# Nanobody substitutions against an archaeal putative pterin-4-alpha-carbinolamine dehydratase

Target, a putative pterin-4-alpha-carbinolamine dehydratase from Archaea: MSSLEKLASEKSIERKGIPPMTKKEAEPLLQVLHGWTLSDGSIEKEFQFKSYLAGLDFAYSVGKIAEEQDHHPDILIRWRRVKLTLSTHSVKGLSQNDFIVAAKSEVKYRETSPG

Starting nanobody binder, numbered sequentially: QVQLVESGGGLVQPGGSLRLSCAASGFSSPDDRVQTMGWFRQAPGQGLEAVAAIIIFLEVTYYADSVKGRFTISRDNSKNTLYLQMNSLRAEDTAVYYCAASKLFHLTTPPEFDYWGQGTLVTVSS

The two are predicted to dock like this:
């Protein structure tokens, strides 16, 4: 399994009272994700699609991941682009759950857009 | 309950090498799964410093800037043993080295590590 697939296989964990992940902790996980960027306590990526409906299908799949993990991205749909933004409000920054849901979304994108 | 036992500390001359080992035992269920193992050190009169860490199943590593290129963290899955290979040792590497483990992906934040070893002393001196 690739590092991306290993990260996507993890389960989100709710843990209160922890500090946000530091930049040094986040950077190695960003390298696993490919194409995700760090911005002020969140991570984000914009995905491209051949049609508006393909983007909606992807957004719905991400929504199902979010419900299963009890951790929800912001999902912005603009024409044939879908931007995911993840952060963890309870820690006022990033947690490992942000990277886990991002990885699961990335794997879903590759399954539905292989070419 | 996870237990961690360090070994391999000792006295070494500057420029020398040591290999620390941390034997982990007491894994019971998936809910107790350790995600991160690492090494912290504490020099006399100083706080804990994160030295190196690994997120086990991702094989993602962290090194403090002060040890990058000189120290190597590794793990033997068959023995549940964590290693720290320390090369080109300097006097400022003198410290008690602690093995630690976390159920989270934290690499550098001591309170977020759930399990700690007793420590092993490394002295780098002429």
């Amino acid at each position: 399994m690739s590092s991306l697939e290993k990260l996507a296989s993890e389960k989100s964990i709710e843990r209160k009272g922890i500090p946000p992940m530091t930049k040094k902790e986040a950077e190695p996980l960003l390298q696993v994700l490919h194409g995700w960027t760090l911005s002020d306590g969140s991570i984000e990526k914009e995905f491209q699609f051949k049609s508006y409906l393909a983007g909606l299908d992807f957004a719905y799949s991400v929504g199902k991941i979010a419900e299963e993990q009890d951790h929800h991205p912001d999902i912005l749909i603009r024409w044939r682009r879908v931007k995911l933004t993840l952060s963890t409000h309870s820690v006022k920054g990033l947690s490992q759950n942000d990277f886990i849901v991002a990885a699961k979304s990335e794997v879903k994108y590759r399954e539905t857009s292989p070419g | 309950q996870v237990q961690l036992v360090e070994s391999g500390g000792g006295l070494v001359q500057p420029g020398g090498s040591l290999r620390l080992s941390c034997a982990a035992s007491g894994f019971s269920s998936p809910d107790d799964r350790v995600q991160t193992m690492g090494w912290f050190r504490q020099a006399p009169g100083q706080g804990l410093e994160a030295v190196a860490a690994i997120i086990i199943f991702l094989e993602v590593t962290y090194y403090a800037d002060s040890v990058k290129g000189r120290f190597t963290i590794s793990r033997d899955n068959s023995k549940n043993t964590l290693y720290l290979q320390m090369n080109s040792l300097r006097a400022e590497d003198t410290a008690v080295y602690y093995c630690a483990a976390s159920k989270l992906f934290h690499l550098t934040t001591p309170p977020e590590f759930d399990y700690w070893g007793q420590g092993t002393l490394v002295t780098v001196s002429s």

All structures and outcomes are computed rather than measured, with each substitution's effect inferred from the predicted interface.

## p.Gln35Tyr and p.Glu59Trp

Q: Binder Gln35 in CDR1 hydrogen-bonds to target Glu10, and binder Glu59 in CDR2 forms a salt bridge with target Lys6. What happens when both become aromatic?

A: The modelled interaction gets weaker, so the starting binder remains the parent sequence. Tyr35 still bonds to Glu10, but Trp59 finds no lasting partner. The lost salt bridge may contribute, although the two effects cannot be separated.

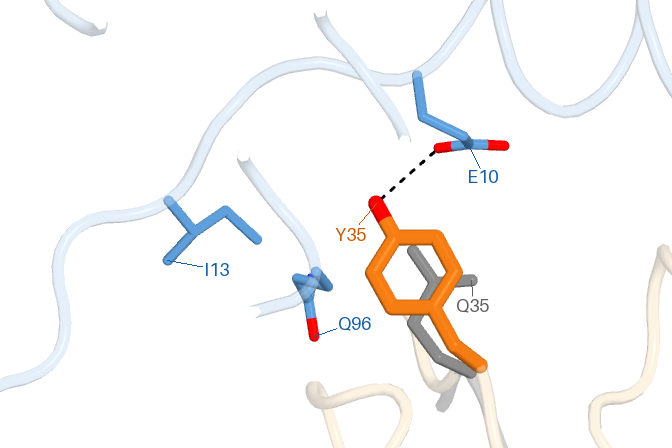
Binder p.Gln35Tyr, with the old side chain in gray, the new one in orange and target Glu10, Ile13 and Gln96 in blue. The close-ups each come from a single predicted structure, whose polar contacts are dashed; the text counts only contacts that most of the models share.

## p.Thr108Lys

Q: Binder Thr108 in CDR3 hydrogen-bonds to target Glu25 through both backbone and side chain. How does lysine fare beside this acidic residue?

A: It is predicted to impair binding and is dropped. No reliable pose emerges, so the contacts offer no explanation. Lysine may be too long for the site despite its complementary charge.

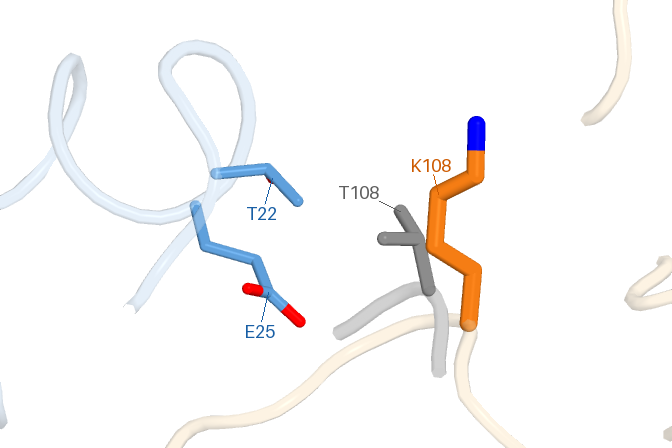
Binder p.Thr108Lys with target Thr22 and Glu25.

## p.Tyr62Asp

Q: Binder Tyr62 in CDR2 rests against target Lys24. What does a negative charge do here?

A: Predicted binding is about the same, and Tyr62 stays. Asp62 forms a salt bridge with Lys24 while binder framework residue Asp65 loses its own, so one ion pair may simply replace another.

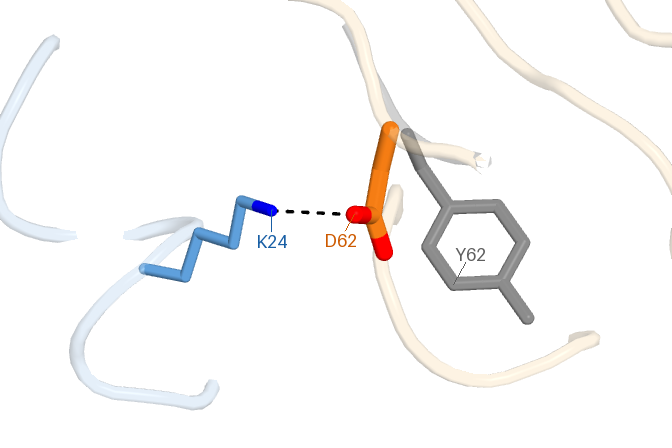
Binder p.Tyr62Asp beside target Lys24, with the old binder laid onto the new pose.

## p.Phe105Gln

Q: Binder Phe105 in CDR3 sits against target Leu7, Leu29, Gln96 and Ile100, and its backbone hydrogen-bonds to Gln96. What follows from replacing it with glutamine?

A: The substitution is computed to be strongly unfavorable and is not kept. The binder cannot be placed with confidence. A polar amide is probably a poor match for this largely hydrophobic patch.

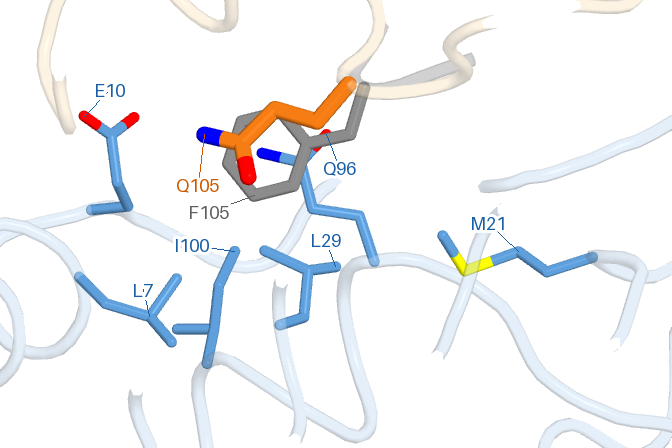
Binder p.Phe105Gln among target residues including Leu7, Leu29, Gln96 and Ile100.

## p.Thr108Asn

Q: How does asparagine compare with binder Thr108, whose backbone and hydroxyl bond to target Glu25?

A: The modelled interaction is essentially unchanged, and the parent sequence keeps threonine. Asn108 retains the backbone bond and lies against Glu25 without the side-chain bond. This suggests that the hydroxyl is dispensable if the replacement is compact.

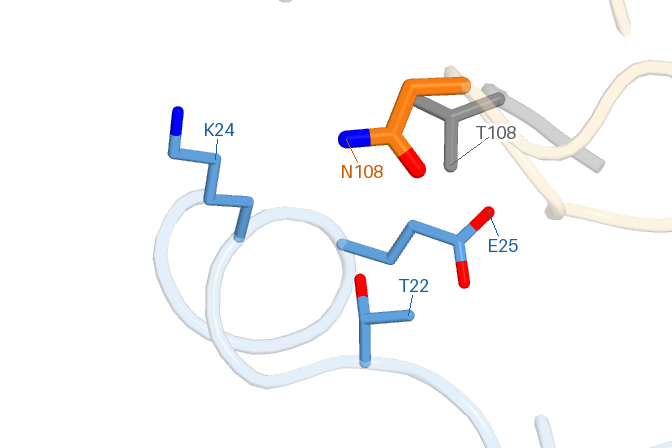
Binder p.Thr108Asn with target Thr22, Lys24 and Glu25.

## p.Phe105Thr

Q: What if threonine replaces the binder's Phe105 ring against target Leu7, Leu29, Gln96 and Ile100?

A: This is predicted to impair binding severely, and the variant is discarded. There is no dependable pose to inspect, but a short, branched, partly polar side chain probably cannot cover the surface that the ring does.

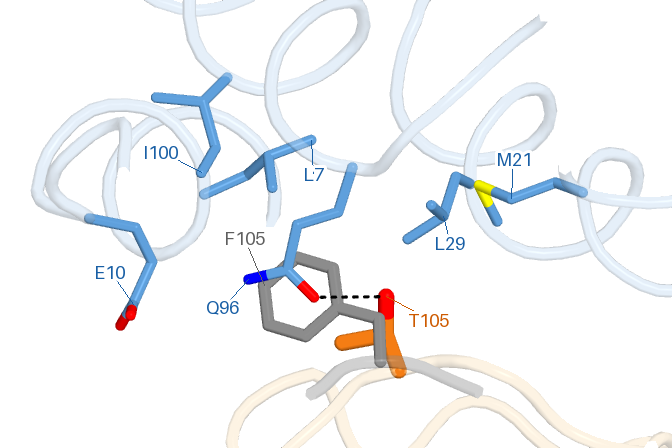
Binder p.Phe105Thr with target residues including Leu7, Leu29, Gln96 and Ile100.

## p.Phe105Met

Q: How does methionine fare in place of binder Phe105, facing the same target patch?

A: The modelled interaction gets stronger, and this variant becomes the parent sequence. Met105 keeps the contacts with target Leu7, Gln96 and Ile100, along with the backbone bond. It gives up target Leu29, which binder Ile55 now touches. Binder Gln35 also gains a hydrogen bond to target Gln96, and binder Phe57 reaches target Glu10. A flexible hydrophobic chain may suit the patch while letting its neighbors settle closer.

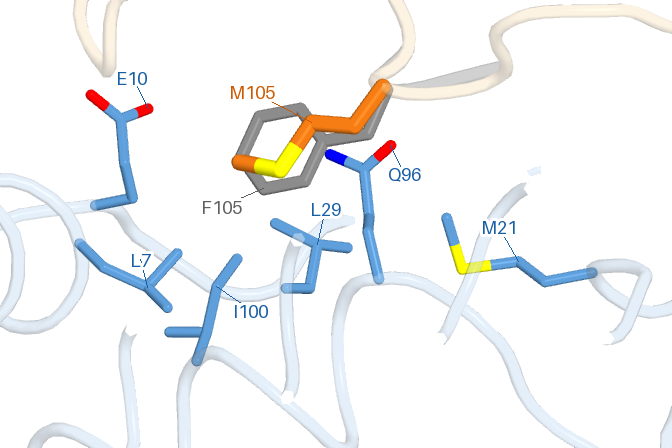
Binder p.Phe105Met amid target residues including Leu7, Leu29, Gln96 and Ile100.

## p.Phe57Ser and p.Leu58Phe

Q: In CDR2, binder Phe57 contacts target Lys6, Leu7 and Glu10, while binder Leu58 contacts target Ser3, Lys6 and Leu7. What results from serine at 57 and phenylalanine at 58?

A: The pair is computed to be unfavorable and is left out. Ser57 makes only a backbone hydrogen bond to Lys6, and Phe58 touches Lys6 and Leu7 but not Ser3. Reduced packing is a plausible cause, though neither substitution is tested alone.

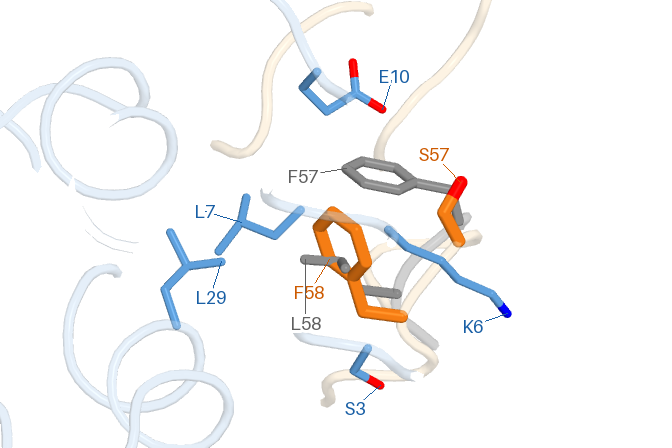
Binder p.Phe57Ser and p.Leu58Phe with target Ser3, Lys6, Leu7, Glu10 and Leu29.

## p.Met105Ile and p.Thr108Lys

Q: Binder Met105 lies against target Leu7, Gln96 and Ile100, and binder Thr108 bonds to target Glu25. What do isoleucine and lysine do together?

A: The modelled interaction gets much weaker, so neither is adopted. The pose is too uncertain to interpret. Lys108 is unfavorable alone in the earlier parent sequence; isoleucine's branching may add a poor fit, but its share is unknown.

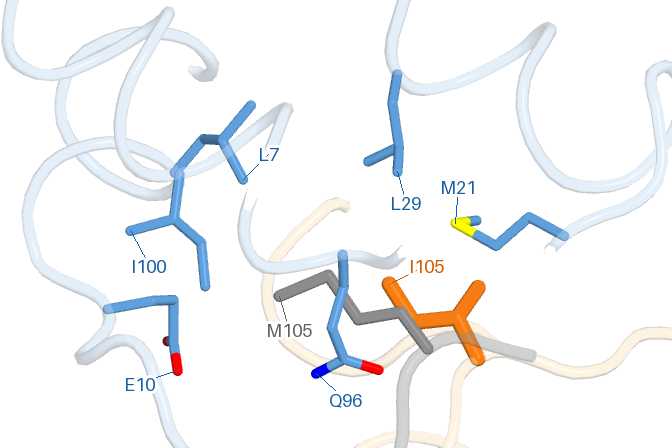
Binder p.Met105Ile near target residues including Leu7, Leu29, Gln96 and Ile100.

## p.Met105His and p.His106Val

Q: Binder Met105 occupies the hydrophobic patch, while binder His106 touches target Met21 and hydrogen-bonds to target Glu25. What happens with histidine at 105 and valine at 106?

A: The combination is predicted to impair binding greatly, and the parent sequence stands. No trustworthy pose results. Histidine may be too polar for the patch, and valine cannot make a side-chain hydrogen bond, so either could be responsible.

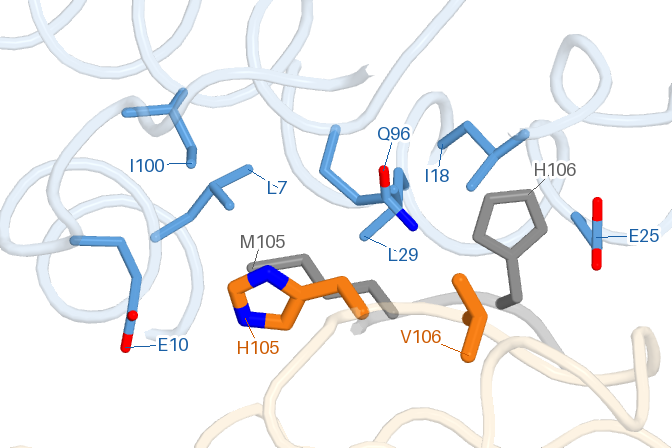
Binder p.Met105His and p.His106Val with target residues including Leu7, Glu25, Gln96 and Ile100.

## p.Gln35Asp and p.Pro111Ser

Q: Binder Gln35 now hydrogen-bonds to target Glu10 and Gln96, while binder Pro111 in CDR3 has no consistent target contact. How do aspartate and serine compare?

A: Together they are computed to be favorable, and both enter the parent sequence. The contacts do not readily explain this. Asp35 sits near the like charge of Glu10, and Ser111 only grazes target Pro19. Binder Leu58 gains a backbone hydrogen bond to target Ser3, but binder Asp114 loses its salt bridge with target Arg15. Neither substitution can be credited alone.

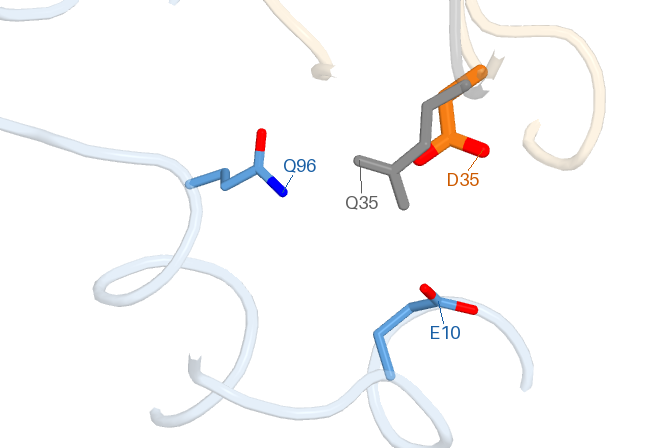
Binder p.Gln35Asp with target Glu10 and Gln96.

## p.Glu112Ala

Q: Binder Glu112 in CDR3 leans on target Ile18 and Pro19. What is the effect of trimming it to alanine?

A: This is predicted to improve binding substantially, and Ala112 is carried forward. It keeps the Pro19 contact, binder Thr109 gains one, and binder Leu104 regains contact with Ile18. Binder His106 trades its hydrogen bond to target Glu25 for one to the Pro19 backbone. Removing a larger, charged side chain from this nonpolar surface probably lets CDR3 fit more closely.

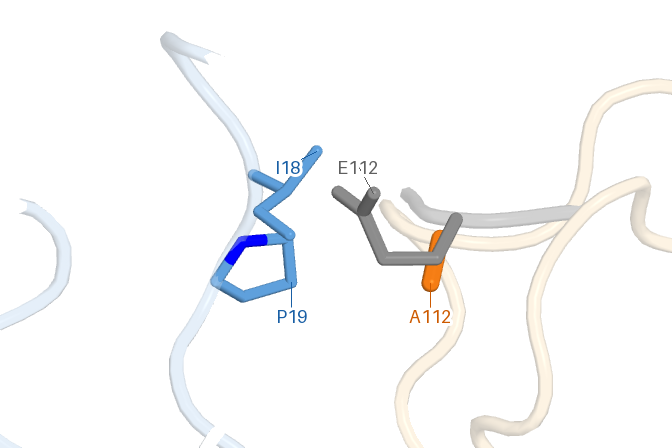
Binder p.Glu112Ala beside target Ile18 and Pro19.

## p.Tyr62Asn

Q: Binder Tyr62 still rests on target Lys24. What does a smaller, neutral asparagine do?

A: The computed effect is roughly neutral, and tyrosine is retained. Asn62 only brushes target Lys24 and Pro28. Together with the aspartate variant, this suggests that the ring contributes little.

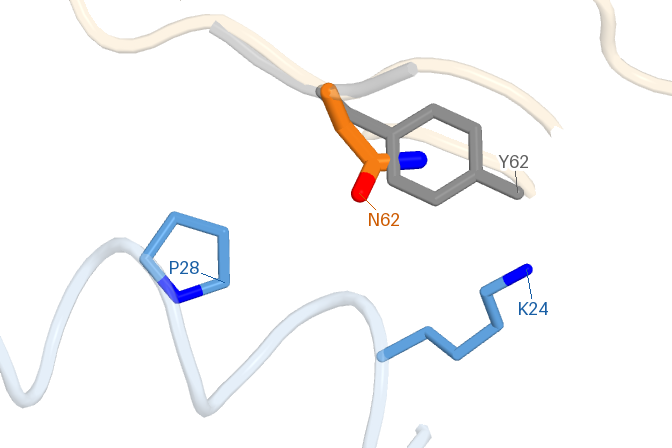
Binder p.Tyr62Asn with target Lys24 and Pro28.

## p.Leu107Tyr

Q: Binder Leu107 in CDR3 lies against target Glu25 and Pro28, with a backbone hydrogen bond to Glu25. How does tyrosine fare?

A: The modelled interaction becomes far weaker, so leucine stays. Tyr107 keeps those contacts and even adds a hydrogen bond to the target Lys24 backbone. However, binder Ile55 leaves target Leu29, and binder Leu58 loses its bond to target Ser3. The larger ring may displace CDR2, although other contacts are gained and the size of the loss is not fully explained.

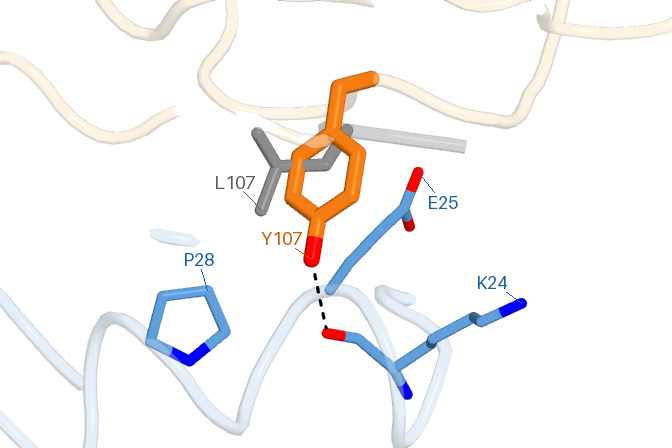
Binder p.Leu107Tyr with target Lys24, Glu25 and Pro28.

## p.Val60Pro

Q: Binder Val60 in CDR2 touches target Pro28. What happens when proline takes its place?

A: Proline is computed to be unfavorable and is not retained. It touches both Pro28 and target Val32, so lost contact is not an evident cause. Its constrained backbone and missing amide hydrogen may suit CDR2 poorly.

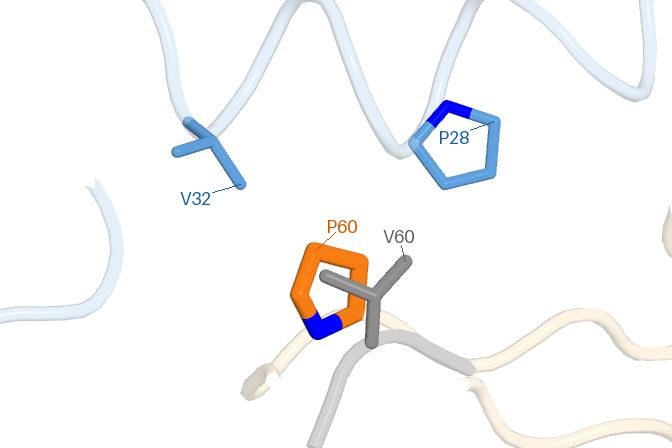
Binder p.Val60Pro beside target Pro28 and Val32.

## p.Ile55Gln

Q: Binder Ile55 in CDR2 sits against target Leu29. What does glutamine do there?

A: It is predicted to impair binding, leaving the parent sequence unchanged. Gln55 scarcely reaches Leu29. Losing this hydrophobic contact apparently outweighs the new polar interactions that binder Phe57 and Glu59 make with target Lys6.

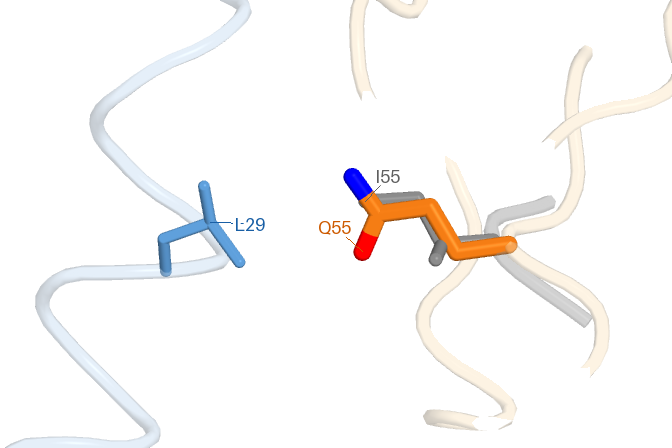
Binder p.Ile55Gln beside target Leu29.

## What this target wants from a binder

The best variant combines p.Gln35Asp, p.Phe105Met, p.Pro111Ser and p.Glu112Ala. Its interface is confidently modelled, and its predicted binding is far better than that of the starting nanobody.

Final sequence: QVQLVESGGGLVQPGGSLRLSCAASGFSSPDDRVDTMGWFRQAPGQGLEAVAAIIIFLEVTYYADSVKGRFTISRDNSKNTLYLQMNSLRAEDTAVYYCAASKLMHLTTPSAFDYWGQGTLVTVSS

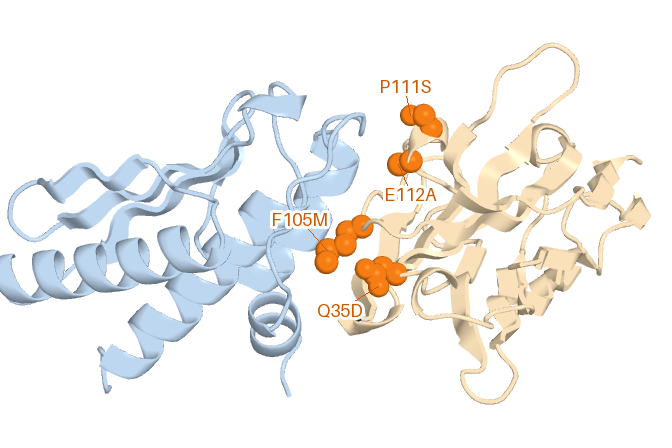
The whole final complex, with the target pale blue, the binder pale orange and side chains that differ from the start as orange spheres.

The predictions favor an interface carried mainly by the binder's CDR3. Position 105 needs a sizable hydrophobic side chain near target Leu7 and Gln96, with methionine preferred to phenylalanine. The backbone of binder residues 107 to 109 hydrogen-bonds to target Glu25, with leucine preferred to tyrosine at 107 and compact threonine or asparagine accepted at 108. Beside target Ile18 and Pro19, alanine at binder position 112 is strongly favored over glutamate.

The binder's CDR2 adds hydrophobic support through Ile55, Phe57, Leu58 and Val60, while position 62 tolerates smaller polar residues. Binder Asp35 and Ser111 are supported only as a pair.

The predictions argue against polar residues at binder positions 55 and 105, tyrosine at 107, lysine at 108 and proline at 60. An added hydrogen bond or a nearby opposite charge does not by itself ensure stronger predicted binding.